Researcher: The site on this target, a methyltransferase type 11 domain-containing protein, mixes nonpolar side chains with charged ones and stretches of loop. A binder has to cover the greasy parts without stranding polar groups away from water. The starting point is an 84-residue minibinder.

Target sequence: MTVHEAAGVGYQRAAGAYERARPSYPMSALAELTDALSLEPGRTVVDLGAGTGKFTRLLALTGARVLAVEPVAAMRESLAELLPSVTTMDGTAERTGLPDASVDAVVAAHSWHWFRQEPALEEVERVLRPGGALALVWNTYDETVPWVRDFQSIYFRRAPKGLPSHQDGAWRTALDARPGWSPLRERRLPNPHTTTRQGVVERMLSSSHIAALEADERERVRREVEAVLRRHKATRGRETLELPYTTEIYWTTRD

Starting binder: SKKEELKKKLYRAIVRFVGALSEYQRKVGESDDKENEELFLQLLSMTYEELKEFFGDNFDEFKELDPSIIELFFEIIEVKKELE

Structure prediction before any mutation:
Amino acid sequence: MTVHEAAGVGYQRAAGAYERARPSYPMSALAELTDALSLEPGRTVVDLGAGTGKFTRLLALTGARVLAVEPVAAMRESLAELLPSVTTMDGTAERTGLPDASVDAVVAAHSWHWFRQEPALEEVERVLRPGGALALVWNTYDETVPWVRDFQSIYFRRAPKGLPSHQDGAWRTALDARPGWSPLRERRLPNPHTTTRQGVVERMLSSSHIAALEADERERVRREVEAVLRRHKATRGRETLELPYTTEIYWTTRD
Amino acid sequence: SKKEELKKKLYRAIVRFVGALSEYQRKVGESDDKENEELFLQLLSMTYEELKEFFGDNFDEFKELDPSIIELFFEIIEVKKELE
């Protein structure tokens, strides 16, 4: 085994750990959305920015017809393999390719903050039937937990200026300024994720702008995460850790 | 049709039950999202008689749940009974 082959194996293991470290969505979030959006057989729901289908497969459990809109071909291919009964579409939130007034609900799970807000809202308004609904879902860390707050600070200290996030409130401001939508409803559900010390490190290192860092800066990040885990009572000396996520659900109905 | 409306009720009742069960499991540190997705599909496929057997076979687990969660399961049973 050469040095290059060993490095390749290391990256492949890190990619596998990244997939394992990503939080799933709880069935209670699906239950909330099912009630809020009346998802059931005979209804049609769009998953905007569906990715590889992590939320798409939950939507399919409702018996509704699911349309997954995703511009990245590799993600669509993965989704189609996972969920062959779901219609996948090459489109964006701003240009879905769907007919006017053709769907009952639009859901964006961990995707909405990436969209151009006004064009995306115009497209959602176009494709929704009268009385249709928009729902937005995020998994976020519970920053009231001190070690998690310190962990998150490592990520945000290195974030590029202008990096979109749902915490910046731009999505809410854009929606609040639009006429014809009901007052925004929201729900927060516990979503703790059990992981390991290594899993916490891998979660950070696989994060968007962190994953793009040069090797020496990535190593500094690793050391900072390990230092956080050493200095907090909640994490010191523990092999199994709980990442306290909250699933945030927001929904509104079009008049 | 009545059958179409019962099918909608069935899906909704199962989602509500599994959603409430998932929330309980997270509070007690026992959640498993994959198992709960599989449970959803199992409940959807079960007959009225199989659902009654499922309740009886798992009674020790059911009795630990809040009564409101148990009521959601009985809603599944009642809808299945009407579908048959």

Modeller: Every structure and binding effect I describe is computed, not measured. Each mutant is compared with the parent, meaning the best design so far.

Researcher: Binder Arg12, in helix 1, forms a salt bridge with target Glu40, while Asn36, in helix 2, grazes target Met27. Would you expect R12E/N36H to help engagement?

Modeller: No, it should hinder it badly, so the parent stays. No reliable bound arrangement emerges. Glutamate facing target Glu40 probably turns attraction into repulsion, though the histidine may contribute too.

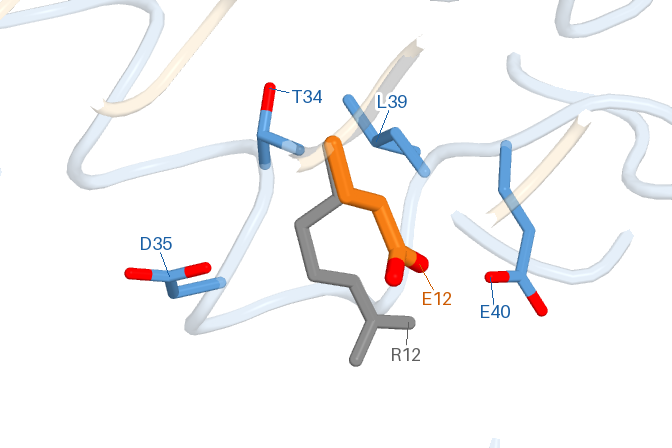
R12E overlaid on the parent's pose, with the old side chain gray, the new one orange, and target Thr34, Asp35, Leu39 and Glu40 blue. Only one of the repeated predictions is pictured each time, with dashes for its possible hydrogen bonds; the text counts only contacts that most of the models share.

Researcher: In binder helix 1, Tyr11 lies against target Pro41, Leu61, Thr62 and Gly63, and Val15 against target Leu30, Ala31 and Thr34. Is binding stronger or weaker with Y11R/V15I?

Modeller: Stronger, in the prediction, and this becomes the parent. Arg11 gives up Pro41 but hydrogen-bonds to the Leu61 backbone, while Ile15 keeps valine's partners and adds Thr62. Binder Lys7 and Leu41 lose their packing. The new bond and fuller nonpolar fit could each explain the gain.

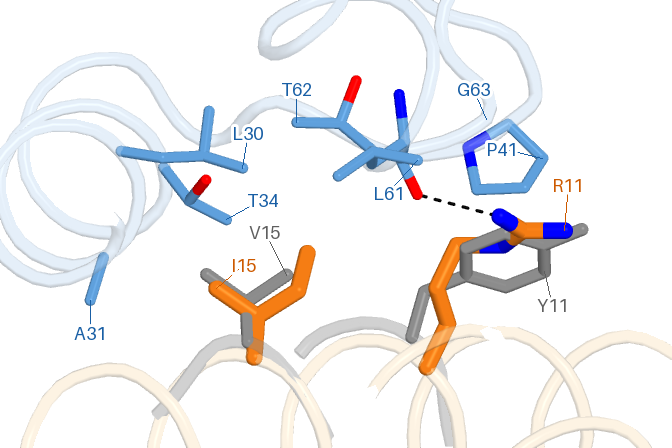
Y11R/V15I beside target Leu30, Ala31, Thr34, Leu61 and Thr62.

Researcher: Binder Glu37, in helix 2, pairs with target Arg57 and rests on Met27 and Leu58. Before I order E37Q, does it hurt binding?

Modeller: No, it's predicted to be essentially neutral, and the parent stands. Gln37 contacts target Leu58 and Leu61, and binder Phe40 picks up Met27. Either the salt bridge is worth little or the new packing offsets its loss.

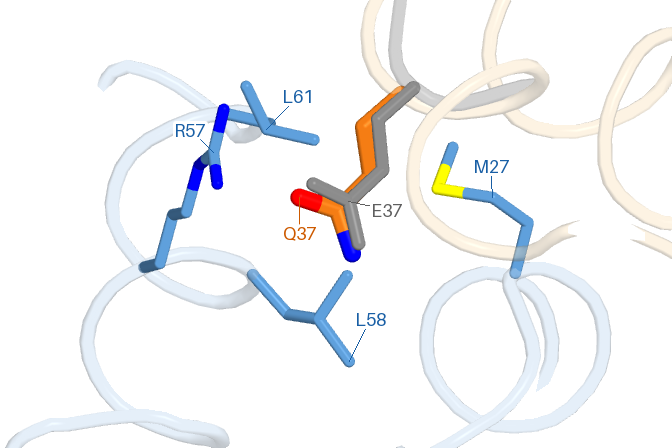
E37Q among target Met27, Arg57, Leu58 and Leu61.

Researcher: Binder Ile15 nestles among target Leu30, Ala31, Thr34 and Thr62, and its neighbour Arg16 bridges to target Asp35. Is I15D/R16Y expected to enhance or reduce affinity?

Modeller: It's expected to reduce it sharply, and is dropped. The binder finds no convincing placement. Aspartate probably puts a charge against a largely nonpolar patch, and tyrosine cannot replace the salt bridge, but I can't separate those costs.

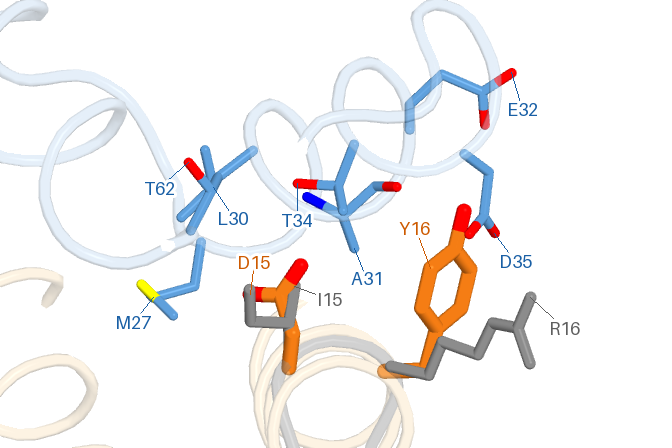
I15D/R16Y overlaid on the parent's pose near target Leu30, Ala31, Thr34, Asp35 and Thr62.

Researcher: Lys27, in binder helix 1, has no lasting contact with the target. Were the binder to carry K27R, how would it fare?

Modeller: Likely on par with the parent, which stays. Arg27 finds no partner either, which may be why it matters little. Elsewhere, binder Arg26 gains target Asn191, and binder Glu23 loses target Ser28.

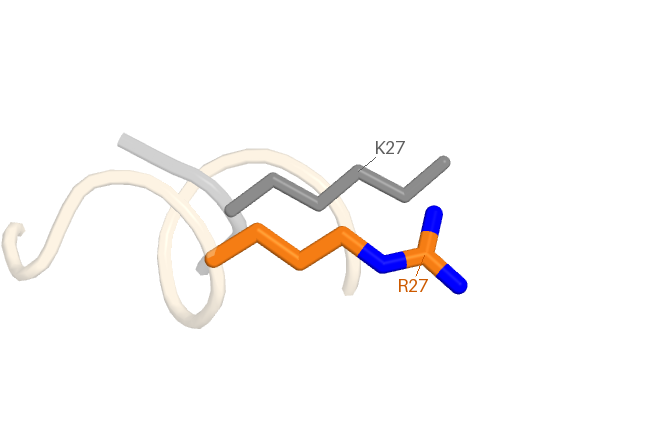
K27R, with no target residue close enough to draw.

Researcher: Would you expect R16S/E37S to help? It replaces the binder's salt-bridge partners for target Asp35 and Arg57, and Glu37 also covers target Met27 and Leu58.

Modeller: No, it should hinder engagement greatly, so it isn't kept. Ser16 holds nothing steadily and Ser37 only skims the surface, although binder Arg26 and Leu41 gain packing. Since E37Q loses its bridge harmlessly, I suspect the missing Arg16 bridge, the reduced bulk at 37, or both.

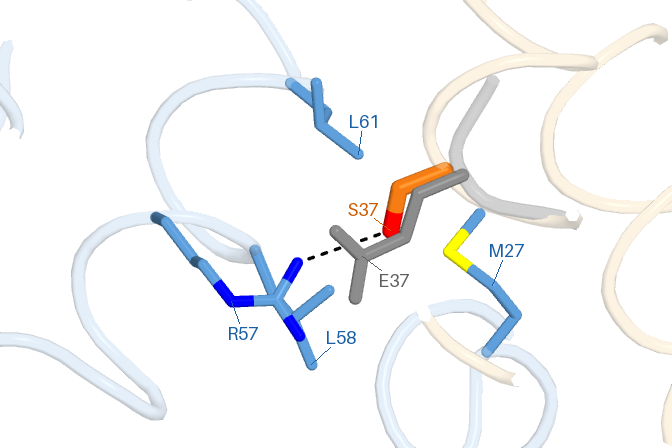
E37S near target Met27, Arg57, Leu58 and Leu61.

Researcher: E37I replaces that same Arg57-bridging glutamate with a branched hydrocarbon. Pick the word for its binding: stronger or weaker?

Modeller: Neither; it's computed to be about equal, so Glu37 remains. Ile37 lies against target Arg57, Leu58 and Leu61. Nonpolar contact can apparently substitute for the charge pair here.

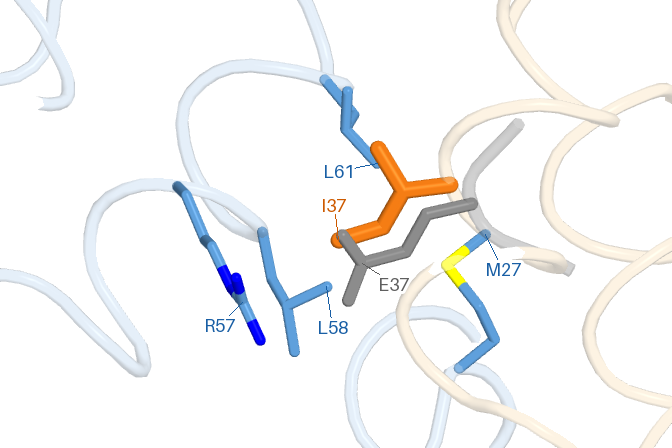
E37I against target Met27, Arg57, Leu58 and Leu61.

Researcher: Binder Arg11 bonds to the backbone of target Leu61 and touches Thr62 and Gly63, while Ile15 spans target Leu30, Ala31, Thr34 and Thr62. Before R11M/I15V goes on the order sheet, does it hurt?

Modeller: Yes, predicted binding suffers heavily, and the parent stays. Met11 touches target Pro41 and Thr62 but cannot donate that hydrogen bond, and Val15 falls short of Thr62. Binder Glu23 also loses target Ser28. Two adjacent anchors seem to weaken together, in unknown proportions.

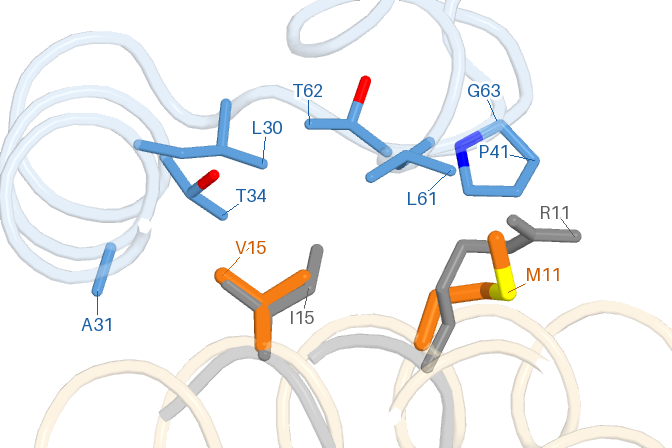
R11M/I15V beside target Leu30, Thr34, Pro41, Leu61 and Thr62.

Researcher: Gly19, in binder helix 1, brushes target Met27, Ser28 and Ala31, and Phe40, in helix 2, sits on target Leu61. Is G19I/F40R affinity-enhancing or affinity-reducing?

Modeller: Expected to be strongly reducing, so it's discarded. There is no trustworthy complex to inspect. Isoleucine may not fit where glycine lets the helix approach, and arginine brings charge to a leucine surface. Either could be responsible.

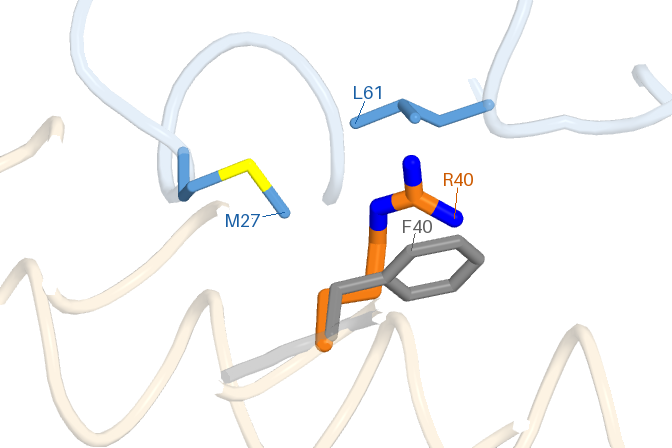
F40R overlaid on the parent's pose near target Met27 and Leu61.

Researcher: Glu23, in binder helix 1, hydrogen-bonds to target Ser28 and leans on it. How would a binder carrying E23R fare against the parent?

Modeller: Likely about as well, and the parent is retained. Arg23 hardly reaches Ser28, while binder Arg26 adds target Asn191. Tolerance of a charge reversal suggests that the hydrogen bond contributes little.

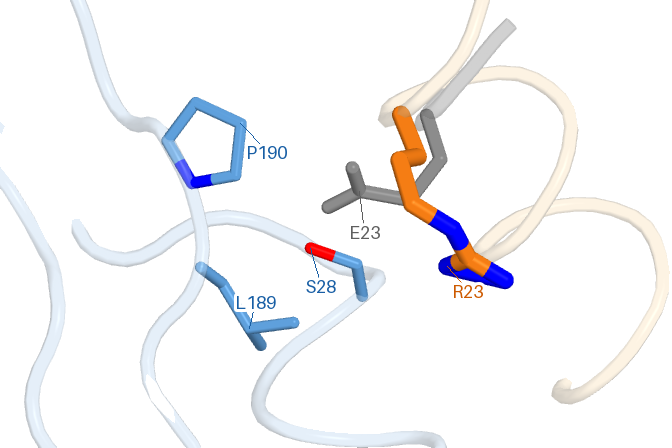
E23R near target Ser28, Leu189 and Pro190.

Researcher: Binder Tyr24, in helix 1, has no consistent target partner, and Asp33, in helix 2, hydrogen-bonds to target Ser24. Would you expect Y24W/D33N to help engagement?

Modeller: Yes, it should help, and both swaps enter the parent. Asn33 keeps the Ser24 bond, adds one to target Asn191 and meets Pro26, while Trp24 has no steady partner. Binder Glu23 trades Ser28 for a salt bridge to target Arg187, and binder Asn36 and Phe40 settle onto target Met27. An amide can both donate and accept hydrogen bonds, making Asn33 a plausible cause, but an indirect tryptophan effect remains possible.

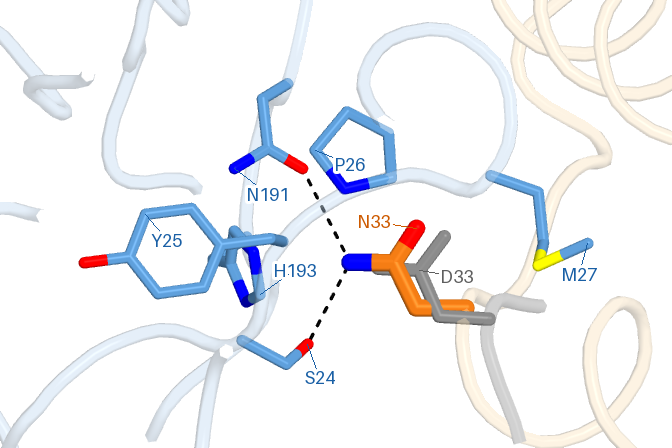
D33N among target Ser24, Tyr25, Pro26 and Asn191.

Researcher: In this new parent, binder Lys27 still holds nothing on the target. Stronger or weaker with K27R here?

Modeller: Neither; modelled binding is about equal, and lysine stays. Arginine again makes no stable contact, consistent with a position outside the interface.

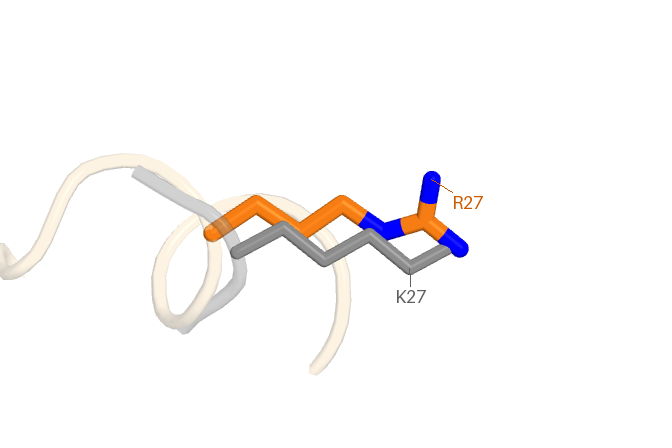
K27R in the updated parent, with no target residue near enough to show.

Researcher: Binder Arg11 has its bond to the target Leu61 backbone, plus Thr62 and Gly63 contacts, and Leu41, in helix 2, just brushes Leu61. Before I order R11Q/L41Q, does it hurt binding?

Modeller: Yes, binding is predicted to suffer, so neither is adopted. Gln11 keeps the bond and Thr62 but loses Gly63, and Gln41 remains marginal. Arginine's reach or charge may matter beyond the hydrogen bond, though losing Leu41 could also cost something.

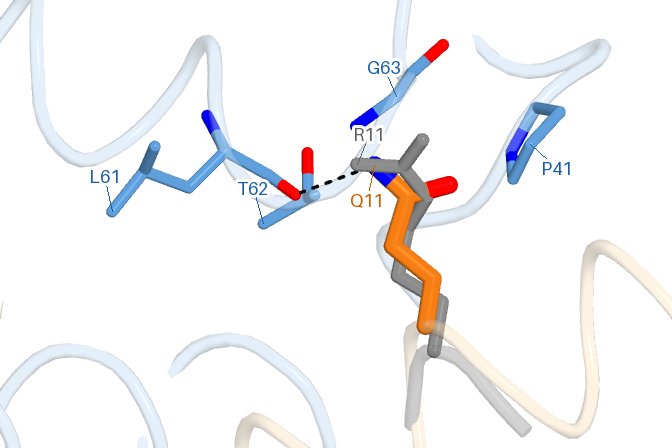
R11Q beside target Pro41, Leu61, Thr62 and Gly63.

Researcher: Arg26, in binder helix 1, lies along target Pro190, Asn191 and Pro192. Is R26A expected to enhance affinity or reduce it?

Modeller: It's expected to enhance it, and this becomes the parent. Ala26 keeps both prolines but loses Asn191, and binder Asn36 loses its packing against target Met27. Those contacts don't explain the gain. Perhaps alanine, which favors helices, covers the prolines without confining a long, charged side chain.

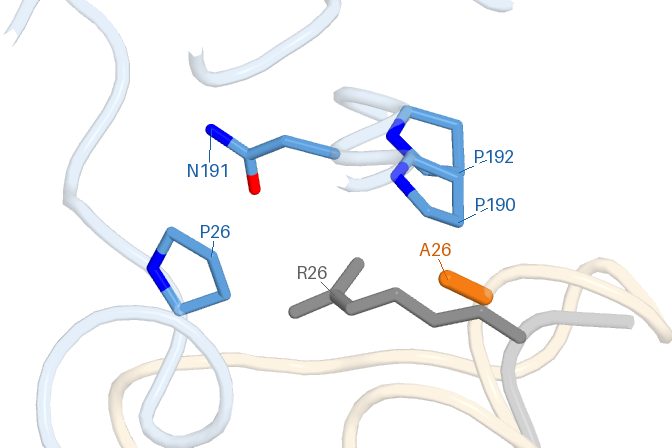
R26A near target Pro26, Pro190, Asn191 and Pro192.

Researcher: In binder helix 1, Lys8 rests on target Pro41, while Glu23 pairs with target Arg187 and touches Pro190. Were the binder to carry K8R/E23D, how would it fare?

Modeller: Likely level with the parent, which stays. Arg8 adds contact with target Glu40, while the shorter Asp23 loses the salt bridge and only grazes the target. The effects may both be small, or may cancel.

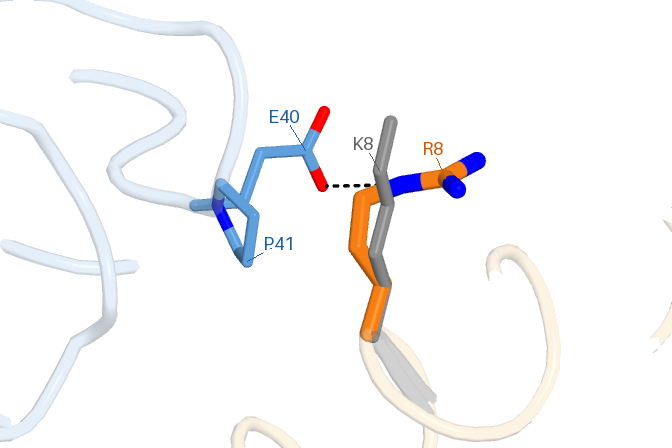
K8R beside target Glu40 and Pro41.

Researcher: Ser22, in binder helix 1, skims target Pro26, Met27 and Ser28. Binder Glu37 bridges to target Arg57 and lies against it, Met27 and Leu58. Would you expect S22A/E37Q to help?

Modeller: No, predicted engagement seems unaffected, and the swaps aren't kept. Ala22 remains a glancing contact, Gln37 keeps Met27 and Leu58 without Arg57, and binder Asn36 regains Met27. Again the charge at 37 looks dispensable.

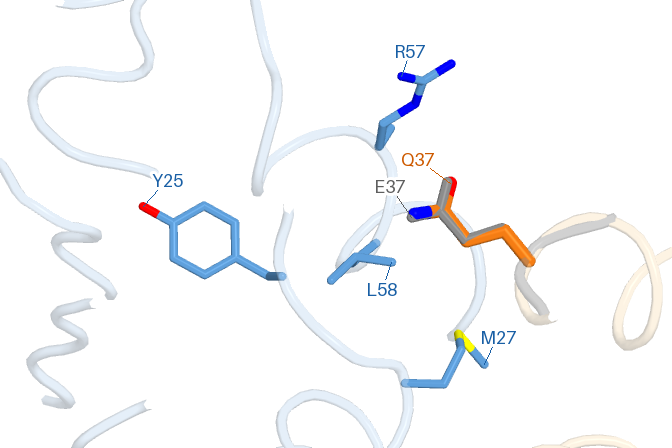
E37Q among target Tyr25, Met27, Arg57 and Leu58.

Researcher: Which design comes out best overall?

Modeller: The one carrying Y11R/V15I/Y24W/R26A/D33N. It is predicted to bind far better than the start, with a confidently modelled interface.

Final binder: SKKEELKKKLRRAIIRFVGALSEWQAKVGESDNKENEELFLQLLSMTYEELKEFFGDNFDEFKELDPSIIELFFEIIEVKKELE

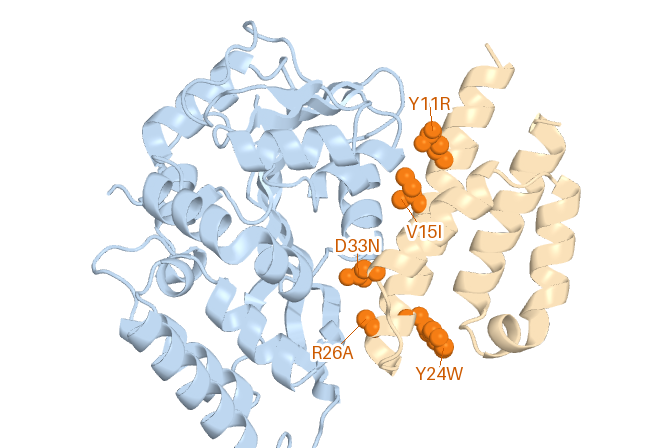
The whole final complex, with the target pale blue, the binder pale orange and side chains that differ from the start as orange spheres.

Researcher: So what does this target want from a binder?

Modeller: On helix 1, the predictions favor arginine at 11, reaching the backbone of target Leu61, together with isoleucine at 15, filling the patch between target Leu30, Ala31, Thr34 and Thr62. They favor keeping binder Arg12 and Arg16 opposite target Asp35 and Glu40, and alanine over arginine at 26, against target Pro190 and Pro192.

On helix 2, they favor an amide at 33 linking target Ser24 and Asn191, a swap seen only alongside binder Trp24. Phe40 covers target Met27 and Leu61, and position 37 accepts glutamate, glutamine or isoleucine, all large enough to rest on target Leu58. Binder positions 23 and 27 appear tolerant.

The predictions argue against acids at binder positions 12 or 15, losing arginine at 11 or 16, bulk at 19, serine at 37 and charge at 40. Each of those warnings comes from paired swaps, so the blame on any single position is an inference.